User: What is the target, and where does the binder sit?

Target sequence: MTTKQSAGGKDALALLREDHANVKKAFAEFEELGDRAYVGKKRLAEEICKDLELHTRIEEEIFYPAVRRALKDAAPLLDEALVEHGSAKTLIKQIQGMDASAELFDATVKVLSEYIDHHVKEEEQEMFPLVRKTDLDLKVLGEELFARKQKLA

Starting binder: KKPPKPPKKKKKKKKKLEKKMLKRLKSFKKFLKSQIKKIRKALKALKKKPKSNPKVSPKELKEAYKLLEFLYKLYNKYKKLYNRLKRRLRRR

The two are predicted to dock like this:
């Protein structure tokens, strides 16, 4: 009975907030796993990393260029967000190359979790309010993001 | 071309937002420093394990060093951002 993909994503910001909430929930689920639940930990961490790669990709290909074009004053925020995406991808690559039993696996996932939380808060609290004030058609942009995400998944 | 006039009724709104940013930067900077300490401790423990221990590998050591280097770069970046914003707010 769930219509998860269409229900939350009417406009671009709602769709991105849904992705942010889903990733936050997944990190919380990771922290609930037992210390020796290596199969579950690896599976969930890989899912988180895949979801983040997809999310950052649609932002970089569609969302950020649209915002940069519509709001010249957003350029510093967008530049910072792109740097943060690069940093997150470095952590993602490290996690993907690690065995879940490795001593630093949990710590590396925790660093990614806190870094993503920081990045998401900057987007939602600083960038999104500015985007809301533009004349961007956020429904059309949301449709583009959704379609791209479906194609890449 | 003349420099812009000094701000007069510039925003309480902008200053309030910048104070929130400063608190977030301070908290994240502190988190990064804490993680650096944790990783250094874990790296030290990894180096003391016998080479025949199945949990320890050269790959694992390499990953630890890369993570530590990444965290130092990130910490220094956010330290600079924090200091710049803090200085800007004091001039206001």
């Amino acid at each position: 009975m769930t219509t998860k993909q269409s229900a939350g994503g009417k406009d671009a910001l709602a769709l991105l907030r849904e992705d942010h909430a889903n990733v936050k929930k997944a990190f919380a689920e990771f922290e609930e796993l037992g210390d020796r639940a290596y199969v579950g930990k690896k599976r969930l961490a890989e899912e988180i990393c895949k979801d983040l790669e997809l999310h950052t990709r649609i932002e970089e290909e569609i969302f950020y260029p649209a915002v940069r074009r519509a709001l010249k004053d957003a350029a510093p925020l967008l530049d910072e967000a792109l740097v943060e995406h690069g940093s997150a991808k470095t952590l993602i690559k490290q996690i993907q190359g690690m065995d879940a039993s490795a001593e630093l696996f949990d710590a590396t996932v925790k660093v990614l979790s806190e870094y993503i939380d920081h990045h998401v808060k900057e987007e939602e609290q600083e960038m999104f309010p500015l985007v809301r004030k533009t004349d961007l058609d956020l429904k059309v942009l949301g449709e583009e993001l959704f379609a791209r995400k479906q194609k890449l998944a | 071309k003349k420099p812009p006039k000094p701000p007069k009724k510039k925003k309480k709104k902008k200053k309030k937002l910048e104070k929130k940013m400063l608190k977030r930067l301070k908290s994240f900077k502190k988190f990064l420093k804490s993680q650096i300490k944790k990783i250094r401790k874990a790296l030290k423990a990894l180096k003391k394990k016998p080479k025949s221990n199945p949990k320890v590998s050269p790959k694992e050591l390499k990953e630890a060093y890369k993570l530590l280097e990444f965290l130092y770069k990130l910490y220094n970046k956010y330290k600079k951002l924090y200091n710049r914003l803090k200085r800007r707010l004091r001039r206001r």

Reply: The target is a hemerythrin domain-containing protein from Pseudomonadota. The site is a mostly helical surface from Leu77 to Glu126, including a loop around Met98 to Leu104. The 92-residue minibinder lays two helices against it. All structures and outcomes here are computed predictions, untested by experiment.

User: The first trial edits the binder with Leu67Val/Tyr78Phe. What happens?

Reply: Computed binding goes down, so the start remains the running best. On the binder's second helix, Leu67 rests against target Thr108, while Tyr78 lies against target Tyr115 and His118 and hydrogen-bonds to Glu84 and His118. The variant cannot be placed reliably. Losing the hydroxyl may matter, but so may shortening the leucine.

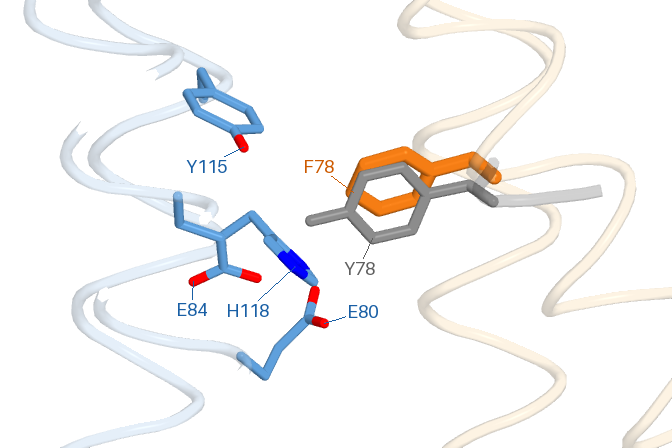
Tyr78Phe is shown with the old side chain gray, the new one orange, and target Glu80, Glu84, Tyr115 and His118 blue. Dashes in these pictures mark polar contacts in a single prediction; some don't hold up in repeat predictions, and the text doesn't count them.

User: What about Glu60Thr/Phe70Leu?

Reply: It is inferior to the start by the score. Also on the second helix, Glu60 meets target Ala102, and Phe70 covers target Ser87, Thr90 and Leu91. Both replacements are smaller, but the modelled placement is too uncertain to show what they touch.

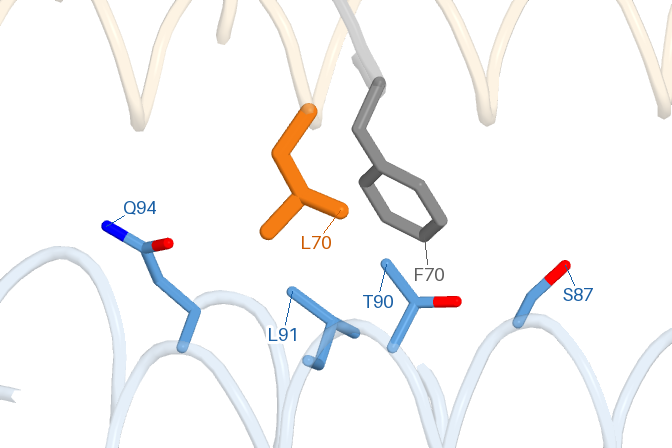
Phe70Leu is shown with target Ser87, Thr90, Leu91 and Gln94.

User: And Met21His/Phe28Ala, on the first helix?

Reply: This is a predicted loss, again without a dependable pose. In the start, Met21 touches target Glu126, and Phe28 sits against target Tyr115 and His118. Removing a ring from that aromatic patch is a plausible cause, though neither edit is isolated.

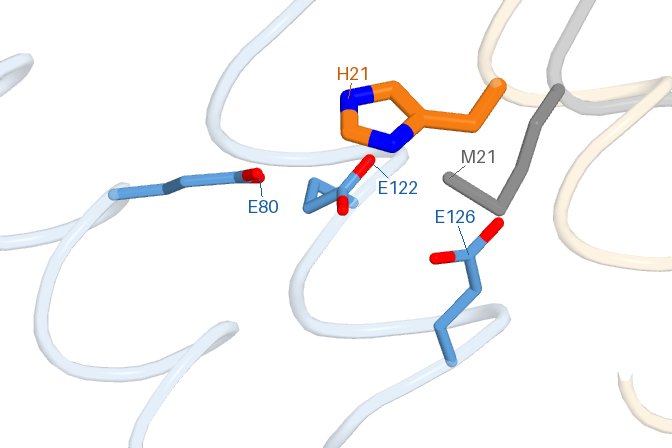
Met21His appears with target Glu80, Glu122 and Glu126.

User: How does Ala42Phe/Lys77His fare?

Reply: Computed binding goes up sharply, and both edits enter the running best. On the first helix, Ala42 only grazes target Leu104, whereas phenylalanine lies against both Glu103 and Leu104 in that loop. On the second, histidine replaces lysine's salt bridge to target Glu80 with a hydrogen bond. Binder Glu63 also gains contact with target Met98, and binder Tyr78 a hydrogen bond to target Tyr115, although binder Lys13 nears the like-charged target Lys133. Fuller coverage of the loop may help, but the credit belongs to the pair.

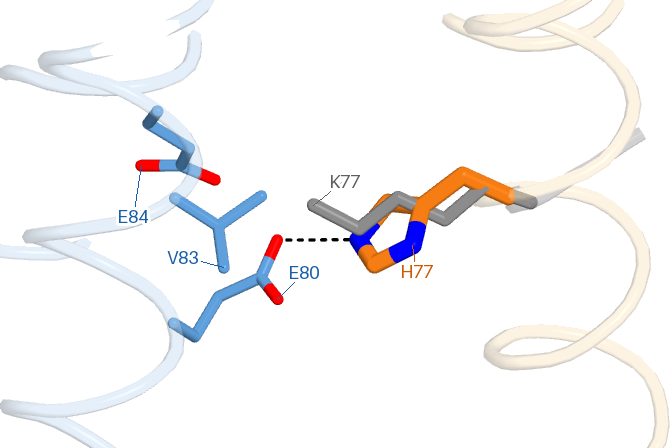
Lys77His is drawn with target Glu80, Val83 and Glu84.

User: What does Met21Arg do alone?

Reply: It is expected to enhance affinity and is carried forward. Arginine keeps methionine's contact with target Glu126 and adds a salt bridge to target Glu122. Binder Arg24 now pairs with that glutamate too, and binder Lys13 is no longer close to target Lys133. A long, positive side chain seems to suit this acidic patch.

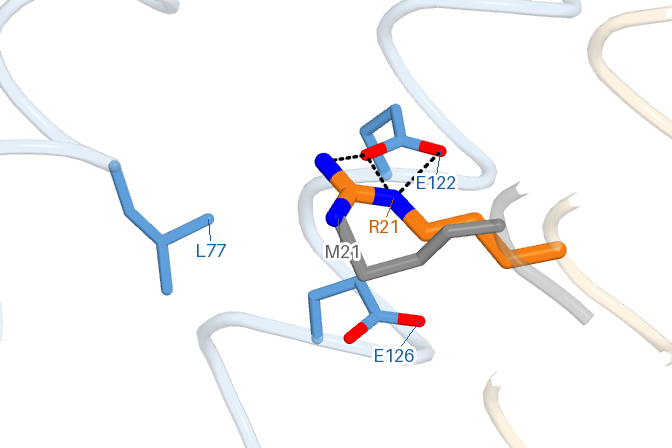
Met21Arg is shown with target Leu77, Glu122 and Glu126.

User: What comes of Ile39Tyr/Lys59Tyr?

Reply: A predicted loss, so neither edit stays. On the first helix, Tyr39 keeps isoleucine's contact with target Leu104, reaches Ala107 and hydrogen-bonds to Thr108. On the second, Tyr59 finds no lasting partner, where lysine bonds to the backbone of target Gly97. Binder Glu63 also loses its contact with target Met98 and its backbone hydrogen bond to Gln94. The losses around the loop may outweigh the additions.

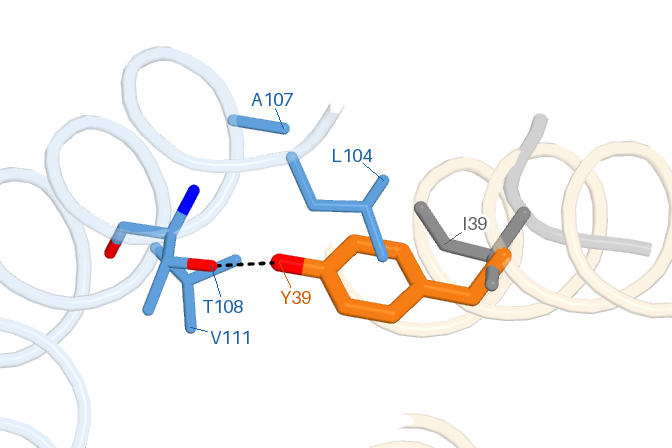
Ile39Tyr appears with target Leu104, Ala107, Thr108 and Val111.

User: And Leu67Thr/Leu71Arg?

Reply: Computed binding goes down steeply. The two leucines lie against target Thr108 and Val111, respectively. Thr67 only skims target Gln94 and Thr108, while Arg71 still touches Val111 and hydrogen-bonds to Thr108. The bonds to target Gly97 and Gln94 disappear, and binder Arg21 trades contact with target Glu126 for a salt bridge to Glu80. Polar groups probably fit poorly in this largely nonpolar middle of the interface.

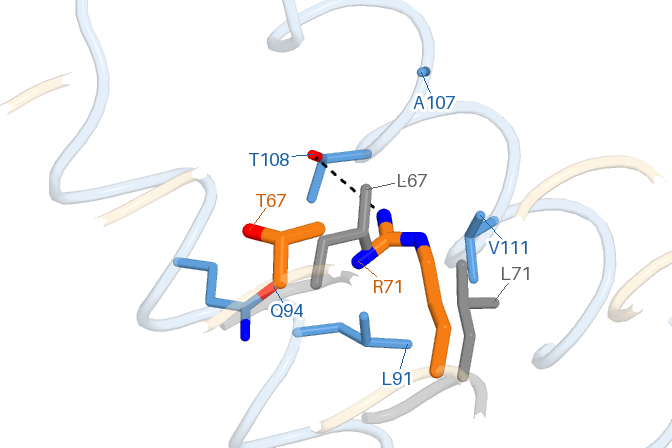
Leu67Thr/Leu71Arg is drawn with target Leu91, Gln94, Ala107, Thr108 and Val111.

User: What about Glu63Gln?

Reply: It is about level by the score, and the running best keeps glutamate. On the second helix, Glu63 touches target Met98 and makes a backbone hydrogen bond to Gln94; glutamine instead bonds to the backbone of target Gly97. The charge here appears dispensable.

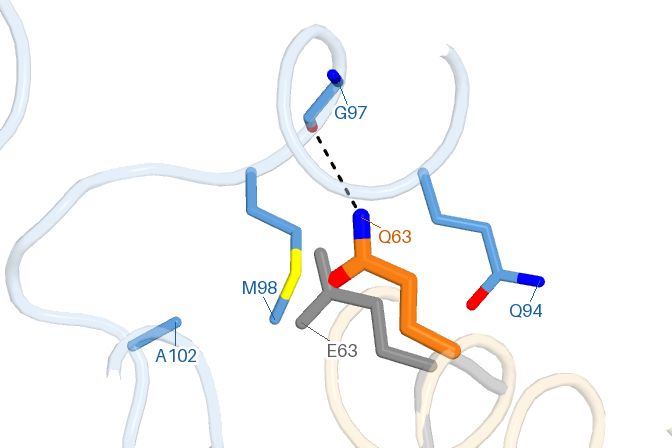
Glu63Gln is shown with target Gln94, Gly97, Met98 and Ala102.

User: How does Tyr78Gly turn out?

Reply: It is expected to reduce affinity greatly. Tyrosine hydrogen-bonds to target Glu84 and nestles against Tyr115 and His118, while glycine holds no stable contact. This single edit shows that the position matters in the predictions. Glycine may also loosen the helix.

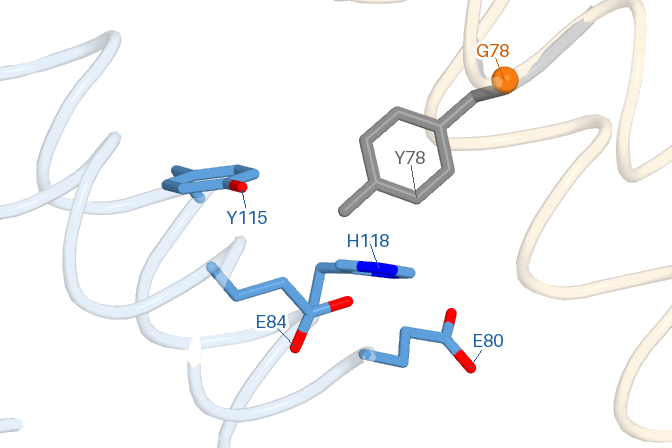
Tyr78Gly appears with target Glu80, Glu84, Tyr115 and His118.

User: What happens with Leu25Thr/Ala64Glu?

Reply: The pair is far inferior to the running best by the score. Position 25, on the first helix, only brushes target His118 either way. On the second, Glu64 presses against target Leu104, which alanine scarcely reaches, and the binder's links to target Gln94, Gly97 and Met98 are lost. A carboxylate beside leucine may disturb the fit at the loop, and threonine may weaken its own helix.

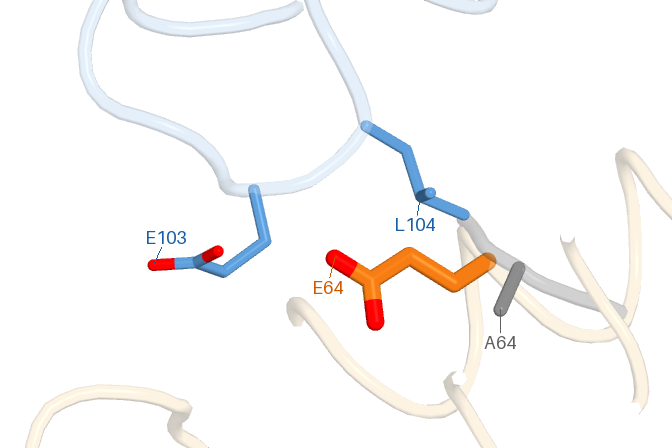
Ala64Glu is drawn with target Glu103 and Leu104.

User: And Leu17His/Leu25Ile?

Reply: This is a predicted gain, and both edits join the running best. Leu17, on the first helix, has no consistent partner, but histidine touches target Glu126 and hydrogen-bonds to it. Ile25 only grazes target His118 and Glu122, and binder Tyr78 adds a hydrogen bond to target Glu80. The new polar contacts may explain the gain, though an effect of isoleucine cannot be excluded.

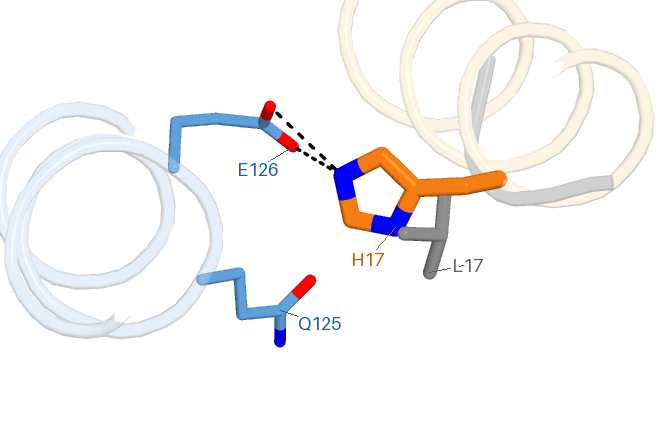
Leu17His is shown with target Gln125 and Glu126.

User: What does Glu63Phe/Phe70Tyr do?

Reply: Computed binding goes down. Phe63 lies against target Gly97 and Met98 but lacks the backbone bond to Gln94. Tyr70 retains target Ser87, Thr90 and Leu91 and bonds to the Ser87 backbone, yet loses the contact that Phe70 has with target Val111. The added hydrogen bond apparently fails to cover the cost.

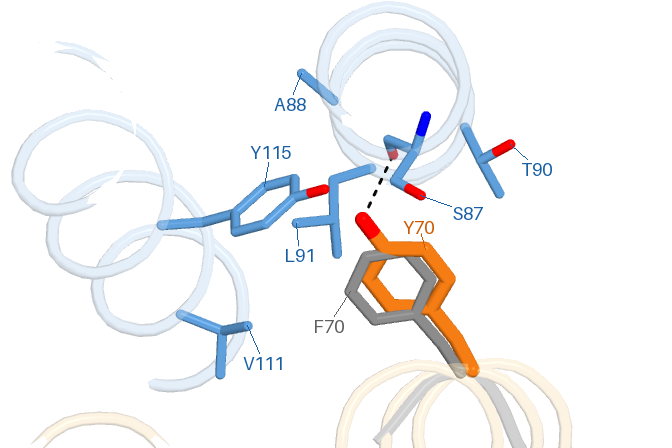
Phe70Tyr appears with target Ser87, Thr90, Leu91 and Val111.

User: How about Phe28Asp/Ala64Asp?

Reply: The predicted loss is large. In the running best, Phe28 lies against target Glu114, Tyr115 and His118, and Ala64 just reaches target Leu104. The variant has no trustworthy placement, so the cause is conjecture: Asp28 gives up the ring and could repel target Glu114, while Asp64 would put charge beside a hydrophobic residue.

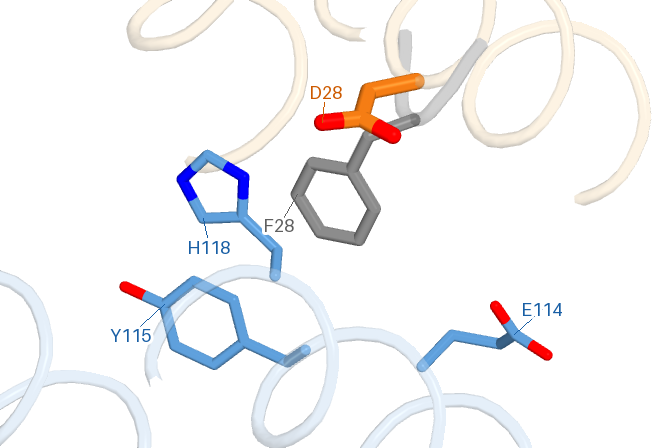
Phe28Asp is overlaid on the earlier design's pose, with target Glu114, Tyr115 and His118.

User: What is the result of Phe70Val/Tyr78Gln?

Reply: Computed binding is essentially unchanged, and the running best stands. Val70 keeps target Thr90 and Leu91 but gives up Ser87 and Val111. Gln78 touches and hydrogen-bonds to target His118, without tyrosine's links to Glu80, Glu84 and Tyr115. Binder Lys66 takes over from Glu63 at target Gln94, and binder Leu67 reaches target Val111, which may compensate. In this combination, neither ring is essential.

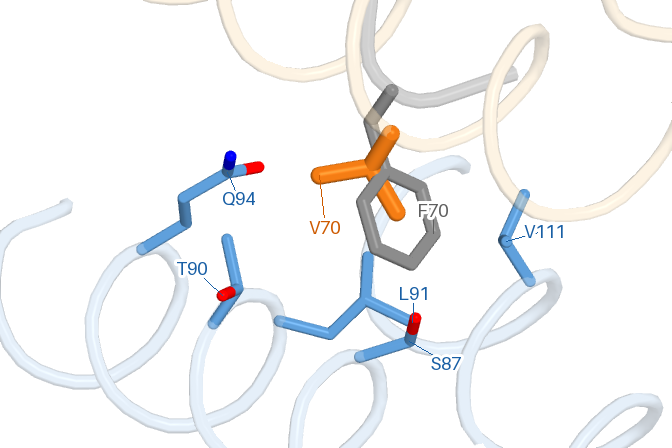
Phe70Val is drawn with target Ser87, Thr90, Leu91, Gln94 and Val111.

User: And Phe70Met/Leu71Arg?

Reply: The pair is expected to reduce affinity. Met70 keeps target Ser87, Thr90 and Leu91 but not Val111. Arg71 preserves leucine's contact with target Val111 and bonds to Thr108. Binder Gln35 and Leu67 gain packing, but binder Lys59 and Glu63 let go of target Gly97, Gln94 and Met98. Both trials containing Arg71 lose bonds near the loop, which suggests arginine fits poorly, although it is never tried alone.

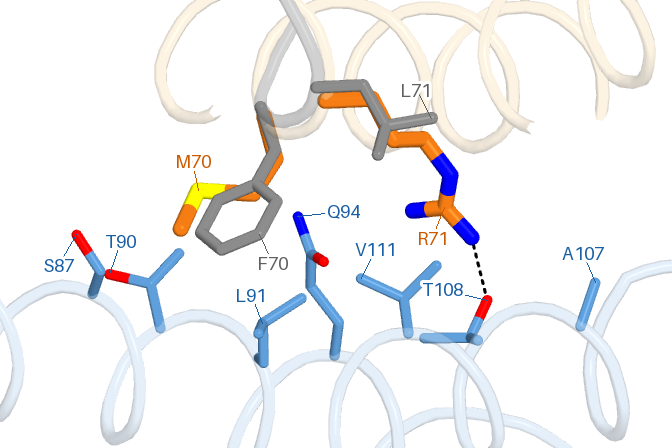
Phe70Met/Leu71Arg is shown with target Ser87, Thr90, Leu91, Thr108 and Val111.

User: Which design is best overall?

Reply: The one carrying Leu17His/Met21Arg/Leu25Ile/Ala42Phe/Lys77His. It is far superior to the start by the score, and its interface is confidently predicted.

Final binder: KKPPKPPKKKKKKKKKHEKKRLKRIKSFKKFLKSQIKKIRKFLKALKKKPKSNPKVSPKELKEAYKLLEFLYKLYNHYKKLYNRLKRRLRRR

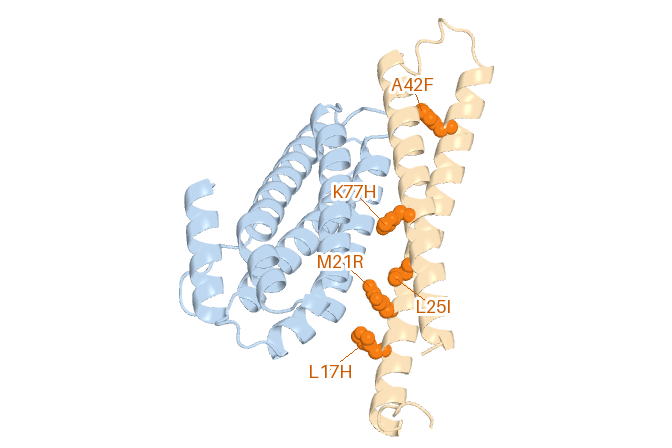
The whole final complex shows the target pale blue, the binder pale orange, and side chains that differ from the start as orange spheres.

User: What does this target want from a binder?

Reply: The predictions favor polar partners for the target's glutamates: binder His17, Arg21 and Arg24 facing target Glu122 and Glu126, and binder His77 and Tyr78 facing target Glu80 and Glu84. Binder position 78 seems to need a side chain that both packs and hydrogen-bonds, with glutamine tolerated alongside Val70.

Elsewhere they favor hydrophobic coverage: binder Phe28 on target Tyr115 and His118, binder Leu67 and Leu71 on target Thr108 and Val111, and binder Ile39 and Phe42 on target Leu104. Binder position 70 covers target Thr90 and Leu91, and no variant replacing its phenylalanine comes out ahead.

They disfavor glycine at binder position 78 and, on evidence from paired edits, small residues at 28, acids at 64, shorter side chains at 67 and arginine at 71. They also favor preserving the contacts with target Gln94, Gly97 and Met98, since several variants that add hydrogen bonds elsewhere while giving up some of these show predicted losses.